Biochemist: The target is beta-glucosidase from Salmonella enterica, and the sequence shown may be only one domain of it. The binder is a nanobody, and numbering runs straight along each chain.

Target sequence: MKEFNLPKLPDNYRWGAETYFEFDESGGFQAPDGFAIKTVDMEKKVAICVPFQTCINGTWVTFSTK

Starting nanobody: QVQLVESGGGLVQTGGSLRLSCAASGRTSSIRLIGWFRQAPGKEREFVSSISWRRGVTFYANSVKGRFTISRDNAKNTVYLQMNSLKAEDTAVYYCAAQTEPPSPIRDPRGYDYWGQGTQVTVSS

This is the structural model for those sequences.
Amino acid sequence: MKEFNLPKLPDNYRWGAETYFEFDESGGFQAPDGFAIKTVDMEKKVAICVPFQTCINGTWVTFSTK
Amino acid sequence: QVQLVESGGGLVQTGGSLRLSCAASGRTSSIRLIGWFRQAPGKEREFVSSISWRRGVTFYANSVKGRFTISRDNAKNTVYLQMNSLKAEDTAVYYCAAQTEPPSPIRDPRGYDYWGQGTQVTVSS
């Protein structure tokens, strides 16, 4: 299992709730848009990611580039 | 649709053990995570443990690590929570919950779209 250090974010941004992902490819895992990888287990082919979030009108929303 | 039915709650003394069961029915192939949450009177529902349906990957709240074990029996579509070394602070209604839609937040009850009715666990000294 590999763990990743998440960068500190400015005040109007945060890392959101840990989110579970599965993958089938043996070559690796790519986090979906708006997520950073926190951990990857290549044997079990699972990953835990956290959404990158910004506060809009008092509500935290996941930032999307799409 | 997924239906969840909890069983196995009860009254035990501190240091005792209980095993909760969560039977799933309906579109069980759509389940991504299934887990346990608990709610004590006057408190918000809190995450206890979850397991991924396909891969059997387990997650635990820090307060229960080493004491509780989540497992599943796919032949019976049933998830178990073995609770050992029970403490007074474990007293709560325990709810089984399931996620069927991405994304799959592990610990946030708002990510779980199906819920059982709950089973009471009371730990007395």
């Amino acid at each position: 299992m590999k763990e990743f250090n998440l960068p500190k974010l400015p005040d109007n941004y945060r890392w959101g709730a840990e989110t579970y992902f599965e993958f089938d490819e043996s070559g690796g895992f790519q986090a979906p848009d708006g997520f950073a990888i926190k951990t990857v287990d290549m044997e079990k082919k699972v990953a835990i990611c956290v959404p990158f979030q910004t506060c809009i009108n008092g509500t935290w929303v996941t930032f999307s580039t799409k | 649709q997924v239906q969840l039915v909890e069983s196995g709650g009860g009254l035990v003394q501190t240091g005792g053990s209980l095993r909760l069961s969560c039977a799933a029915s309906g579109r069980t192939s759509s389940i991504r995570l299934i887990g346990w949450f608990r709610q004590a009177p006057g408190k918000e529902r809190e995450f206890v443990s979850s397991i991924s349906w396909r891969r059997g990957v387990t997650f635990y709240a820090n307060s229960v690590k080493g004491r509780f074990t989540i497992s599943r029996d796919n032949a019976k579509n049933t998830v178990y929570l073995q609770m050992n070394s029970l403490k007074a602070e474990d007293t709560a209604v325990y709810y089984c919950a399931a996620q069927t839609e991405p994304p799959s937040p592990i610990r946030d009850p708002r990510g779980y779209d199906y819920w059982g009715q709950g089973t009471q666990v009371t730990v007395s000294s």

The structures are modelled, and the shifts in binding come from a computer model that scores those predicted interfaces; nothing here is measured.

Biochemist: The first mutant combines R to K at position 55, in CDR2, with P to A at position 105, in CDR3. What is the binding consequence for the target?

Structural biologist: Enhanced binding, by prediction, so this mutant becomes the baseline. In the starting design, the binder's R55 forms salt bridges with the target's E22 and D24, packs on E22 and V46, and hydrogen-bonds through its side chain to the backbone of F23, K44 and K45. K55 keeps those backbone hydrogen bonds and the E22 packing, but loses the salt bridges and V46. Position 105 only grazes the target's A17, E18 and T19, before and after. These contacts don't explain the gain, and the two replacements aren't separated.

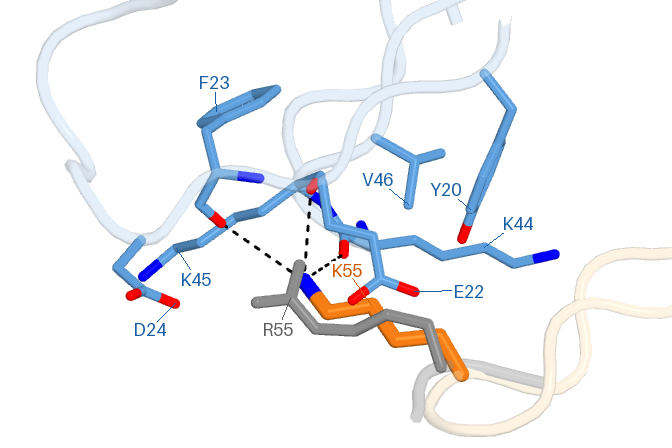
Close-up of R to K at position 55 (old side chain gray, new one orange), with the target's Y20, E22, F23, D24, K44, K45 and V46 in blue. Here and below, any dashes link polar atoms that lie close in one sampled model; some don't hold up in repeat predictions, and the text doesn't count them.

Biochemist: From that K55, A105 baseline, take F to L at position 59, in CDR2, with R to L at position 107, in CDR3. Would that be expected to raise or lower binding?

Structural biologist: Lower it, most likely, and by a lot; the baseline stays. The binder's F59 packs on the target's Y20 and I48, while R107 forms a salt bridge with the target's E18. For the mutant, the model finds no placement it trusts, so there are no new contacts to read. Leucine has no aromatic ring to lay against Y20, which may be part of the problem, though the pair can't be pulled apart.

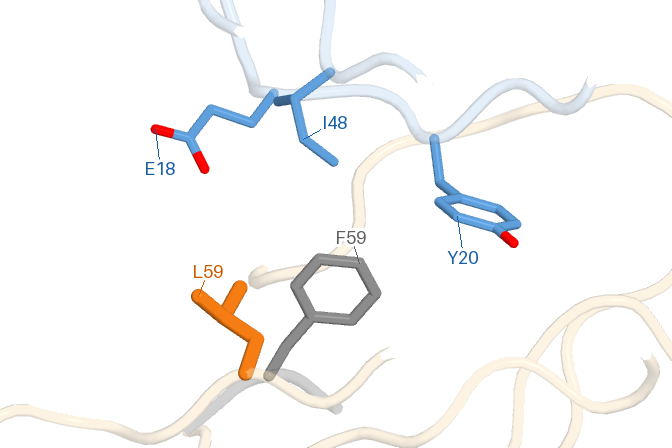
Close-up of F to L at position 59, with the target's E18, Y20 and I48.

Biochemist: Next, two neighbours in CDR3: I to V at position 106 and R to Y at position 107. How does predicted affinity change?

Structural biologist: Predicted affinity falls sharply, and the baseline is kept. I106 on the binder shares a backbone-to-backbone hydrogen bond with the target's E18 and packs on E18, Y20 and I48. R107 supplies the salt bridge to E18. Again the model can't settle the mutant against the target. Valine is smaller than isoleucine, so it probably fills that greasy contact less well, but tyrosine changes at the same time and either could matter.

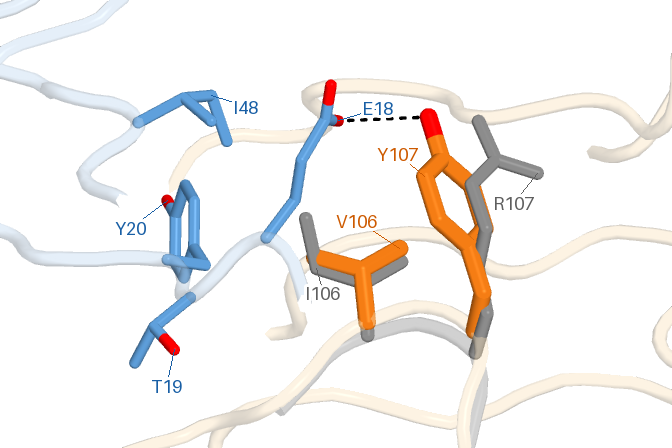
Close-up of I to V at position 106 and R to Y at position 107, with the target's E18, T19, Y20 and I48.

Biochemist: Now L to Y at position 33, in CDR1, together with R to K at position 54, in CDR2. What is the consequence for binding?

Structural biologist: Greatly reduced binding, the model predicts, so the baseline is unchanged. L33 packs on the target's Y20, and R54 forms salt bridges with the target's E22 and D24. No reliable pose emerges for the mutant. Lysine keeps the positive charge, so lost charge isn't the explanation. Tyrosine is bulkier than leucine and may crowd the contact with Y20, but that is only an inference.

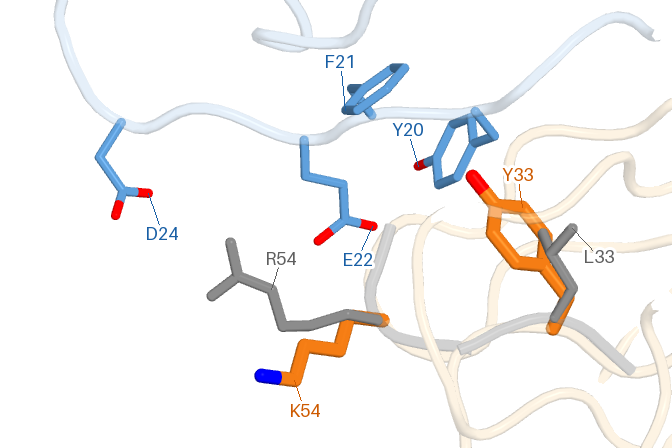
Close-up of L to Y at position 33 and R to K at position 54, laid onto the earlier design's pose, with the target's Y20, F21, E22 and D24.

Biochemist: Back in CDR3, the next mutant has S to M at position 104 and I to V at position 106. Raise or lower?

Structural biologist: Lower it, most likely, though this time the pose holds. The baseline stays. M104 keeps what S104 has: a backbone-to-backbone hydrogen bond with the target's Y20, and packing on that residue. V106 keeps the backbone hydrogen bond to E18 and packs on Y20, but no longer on E18 or I48. The smaller valine side chain plausibly accounts for that lost packing, although M104 can't be cleared of blame.

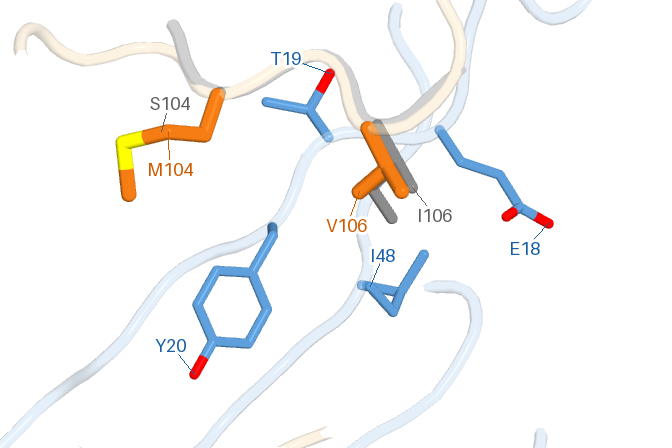
Close-up of S to M at position 104 and I to V at position 106, with the target's E18, T19, Y20 and I48.

Biochemist: What about S to Q at position 52, in CDR2, with S to R at position 104? How does predicted affinity respond?

Structural biologist: Predicted affinity falls a long way, and the baseline remains. Both serines sit against the target's Y20: S52 hydrogen-bonds to it and packs on it, and S104 does the same, with its hydrogen bond running backbone to backbone. The mutant's binding mode can't be resolved with confidence. Both replacements are much larger than serine, so crowding around Y20 is a reasonable suspicion.

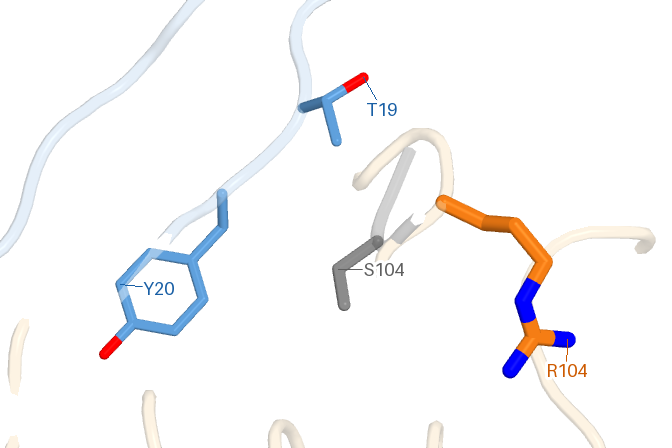
Close-up of S to R at position 104, with the target's T19 and Y20.

Biochemist: Positions 106 and 107 come up again, now as I to L and R to S. What happens to binding?

Structural biologist: Essentially unaltered binding, by prediction, so the baseline isn't replaced. L106 keeps the backbone hydrogen bond to E18 and packs on that residue, but loses Y20 and I48. S107 has no steady contact with the target, so the salt bridge to E18 is gone. S104 also loses its hydrogen bond and packing with Y20. In exchange, the binder's R32 side chain hydrogen-bonds to the backbone of Y20, and P103 packs on the target's F21. Those gains may offset the losses.

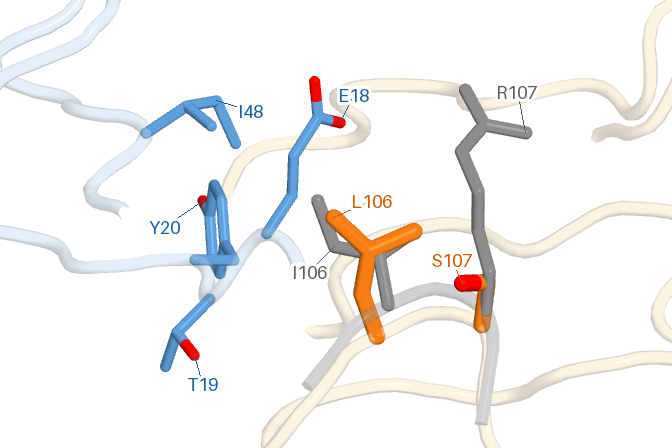
Close-up of I to L at position 106 and R to S at position 107, with the target's E18, T19, Y20 and I48.

Biochemist: Then K to Q at position 55, paired with P to Q at position 103, in CDR3. Higher or lower?

Structural biologist: Neither; the model expects little change, and the baseline stands. Q55 packs on the target's E22 and V46 but loses K55's hydrogen bonds to the backbone of F23, K44 and K45. P103 only brushes T19, whereas Q103 packs on the target's F21, P32 and F35. Elsewhere, R32 gains a hydrogen bond to the backbone of Y20 and I106 packs on T19, while S104 loses its contacts with Y20. New packing may be compensating for the lost hydrogen bonds.

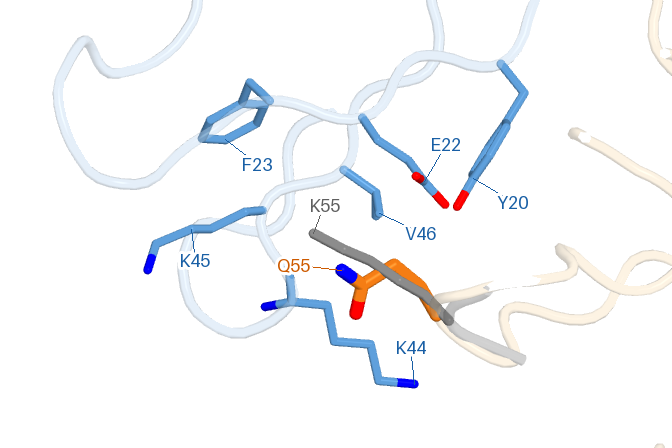
Close-up of K to Q at position 55, with the target's Y20, E22, F23, K44, K45 and V46.

Biochemist: Positions 33 and 54 return, as L to F and R to Y. Describe the change in predicted affinity.

Structural biologist: Predicted affinity falls, and the baseline is retained. F33 still packs on the target's Y20, as L33 does. Y54 just touches E22, and the salt bridges to E22 and D24 disappear. An uncharged tyrosine can't replace them, which is a likely contributor. K55 also loses its hydrogen bond to the backbone of F23, though it now packs on V46, and P103 packs on T19.

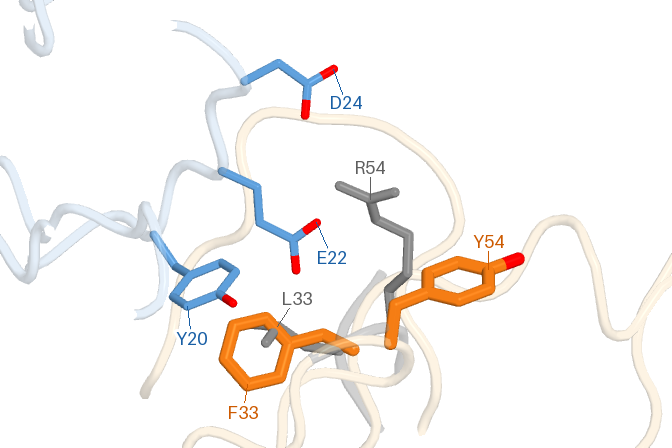
Close-up of L to F at position 33 and R to Y at position 54, with the target's Y20, E22 and D24.

Biochemist: Another mutant carries S to L at position 52 and P to G at position 103. What is the binding consequence?

Structural biologist: Strongly reduced binding, according to the prediction; the baseline holds. The model gives no dependable pose. S52 hydrogen-bonds to the target's Y20 and packs on it, while P103 only brushes T19. Leucine is bulkier than serine and its side chain can't hydrogen-bond, so it looks poorly suited to this spot, though glycine's part is untested.

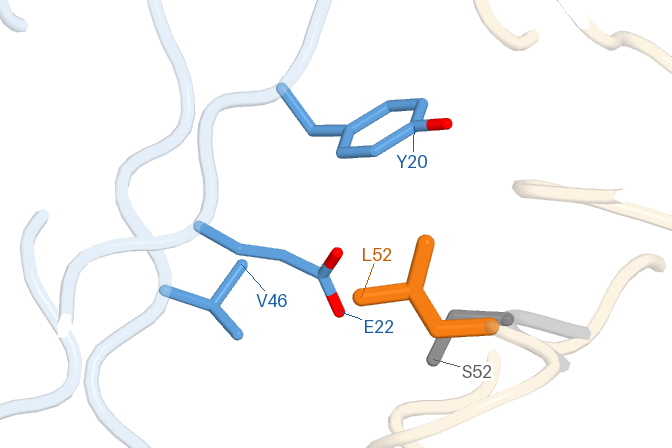
Close-up of S to L at position 52, with the target's Y20, E22 and V46.

Biochemist: Consider S to R at position 52 with I to N at position 106. Would binding go up or down?

Structural biologist: Down, most likely, and heavily, leaving the baseline in place. The mutant has no trustworthy placement on the target. Asparagine puts a polar side chain where I106 packs on the target's E18, Y20 and I48, and arginine is far larger than the serine that meets Y20. Either mismatch could contribute.

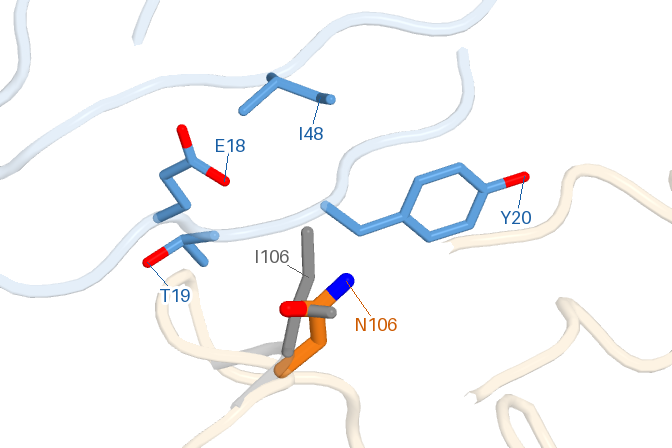
Close-up of I to N at position 106, laid onto the earlier design's pose, with the target's E18, T19, Y20 and I48.

Biochemist: Two CDR2 replacements now: S to F at position 52 and V to E at position 57. What becomes of predicted affinity?

Structural biologist: Predicted affinity drops steeply, and the baseline doesn't move. V57 packs on the target's Y20 and V46, and S52 on Y20. The mutant's interface can't be modelled with confidence. Glutamate brings a charge to a contact made with uncharged side chains, and phenylalanine brings bulk to a small residue's place. Both are plausible liabilities, not separated here.

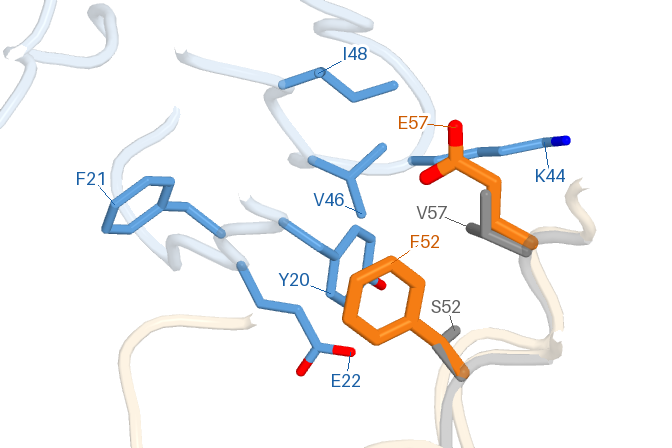
Close-up of S to F at position 52 and V to E at position 57, laid onto the earlier design's pose, with the target's Y20, F21, E22, K44, V46 and I48.

Biochemist: And S to E at position 52 with A to D at position 105?

Structural biologist: Much reduced binding, the model suggests, so the baseline is untouched. Once more there is no firm pose. A105 lightly touches the target's A17, E18 and T19; aspartate there would carry the same negative charge as E18, so repulsion is likely. Glutamate is also larger than the serine beside Y20, and the two effects can't be told apart.

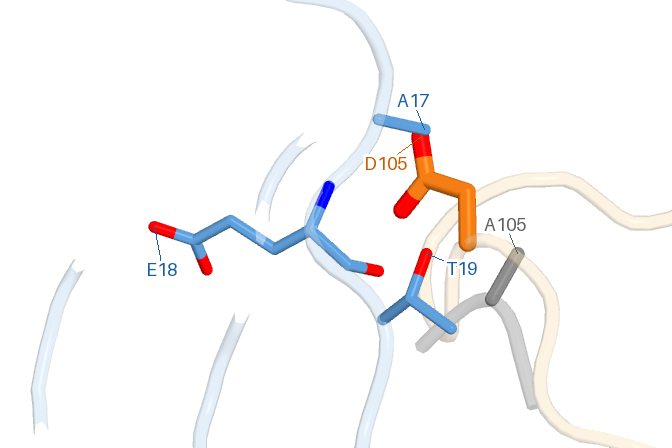
Close-up of A to D at position 105, laid onto the earlier design's pose, with the target's A17, E18 and T19.

Biochemist: A milder-looking pair is F to Y at position 59 and A to S at position 105. Raise or lower?

Structural biologist: Lower it, most likely; the baseline stays. Y59 still packs on the target's Y20 and I48, and S105 grazes the same residues as A105. Around them, S104 loses its contacts with Y20, and I106 swaps I48 for T19. R32 gains a hydrogen bond to the backbone of Y20, and P103 packs on F21. The contacts leave the drop unexplained.

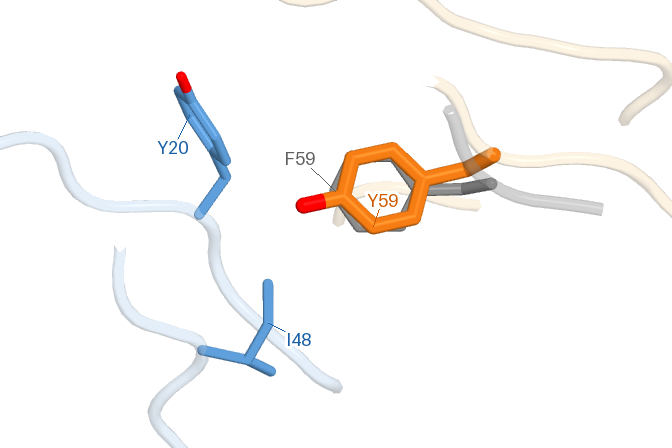
Close-up of F to Y at position 59, with the target's Y20 and I48.

Biochemist: Next is R to F at position 32, in CDR1, with V to T at position 57. How does predicted affinity change?

Structural biologist: Predicted affinity rises, and this mutant is the new baseline. R32 has no steady contact in the old one, whereas F32 packs on the target's Y20 and E22. T57 keeps V57's packing on Y20 and adds a hydrogen bond to it, but gives up V46. S52 gains a hydrogen bond to E22, P103 packs on F21, and I106 trades I48 for T19. S104 loses its contacts with Y20. The new aromatic packing probably helps, but the credit can't be divided.

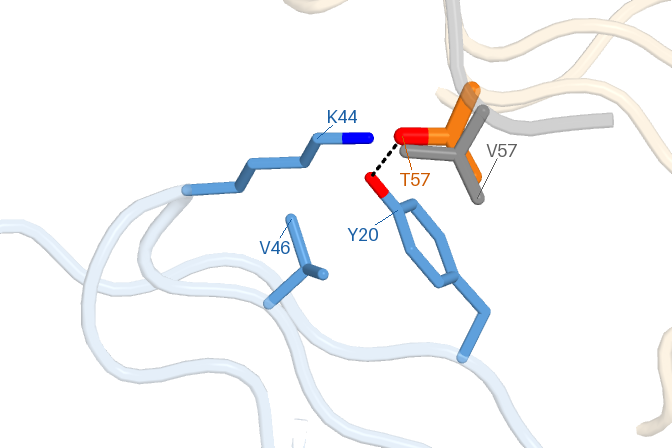
Close-up of V to T at position 57, with the target's Y20, K44 and V46.

Biochemist: On that F32, T57 baseline, try F to W at position 32 with R to E at position 110, in CDR3. What is the consequence for binding?

Structural biologist: Enhanced binding, by prediction, and it takes over as the baseline. W32 keeps F32's packing on Y20 and E22, adds F21, and hydrogen-bonds through its side chain to the backbone of Y20. Tryptophan's larger, partly polar ring system suits that combination. Position 110 has no steady contact with the target before or after, so the contacts show no role for it. R54 loses its salt bridge with D24 but keeps the one with E22.

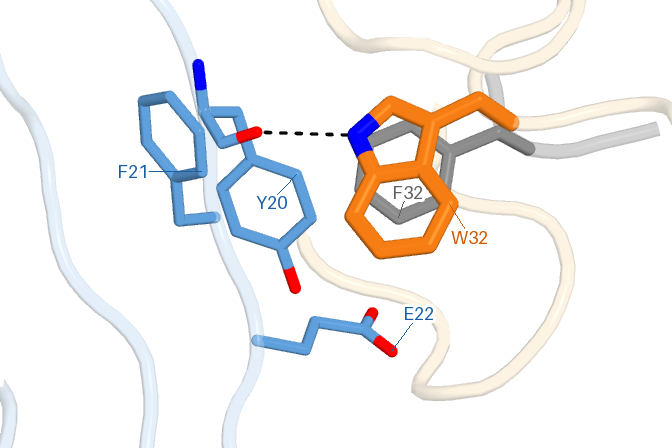
Close-up of F to W at position 32, with the target's Y20, F21 and E22.

Biochemist: So which design is best overall?

Structural biologist: That last one, predicted to bind far better than the start. It carries W32, K55, T57, A105 and E110.

Final nanobody: QVQLVESGGGLVQTGGSLRLSCAASGRTSSIWLIGWFRQAPGKEREFVSSISWRKGTTFYANSVKGRFTISRDNAKNTVYLQMNSLKAEDTAVYYCAAQTEPPSAIRDPEGYDYWGQGTQVTVSS

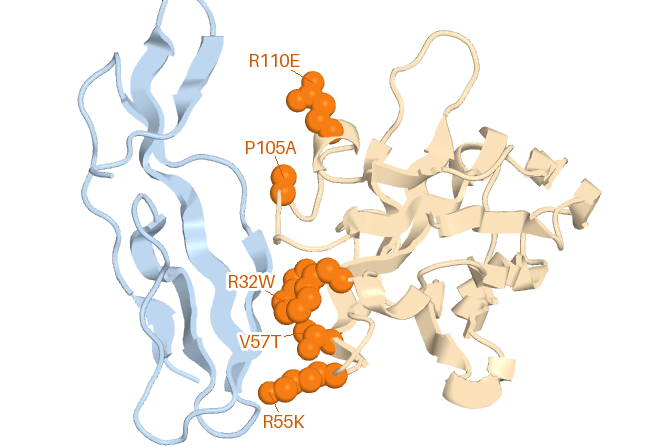
The whole final complex, with the target in pale blue, the binder in pale orange, and the side chains that differ from the start as orange spheres.

Biochemist: What does this target want from a binder?

Structural biologist: The predictions favor a surface built around the target's Y20. At binder position 32 they favor a large aromatic, with tryptophan ahead of phenylalanine, though each arrives with a partner. Position 33 suits leucine, and position 59 phenylalanine; the alternatives tried there all sit in losing pairs. Position 52 wants a small, polar serine: five larger replacements all come with severe predicted losses, always alongside a second change.

Threonine at 57 can pack on Y20 and hydrogen-bond to it, while a charge there looks risky. Arginine at 54 answers the target's acidic E22. Lysine at 55 reaches the backbone of F23, K44 and K45, but glutamine is tolerated when Q103 accompanies it.

In CDR3, position 106 favors a greasy side chain of full size: isoleucine, or leucine in one neutral pair, rather than valine or asparagine. Arginine at 107 pairs with the target's E18, yet serine is tolerated in that same neutral pair, so the salt bridge may not be essential. Position 104 is best left small, and 105 small and uncharged. Above all, avoid bulk at 52 and added negative charge near E18.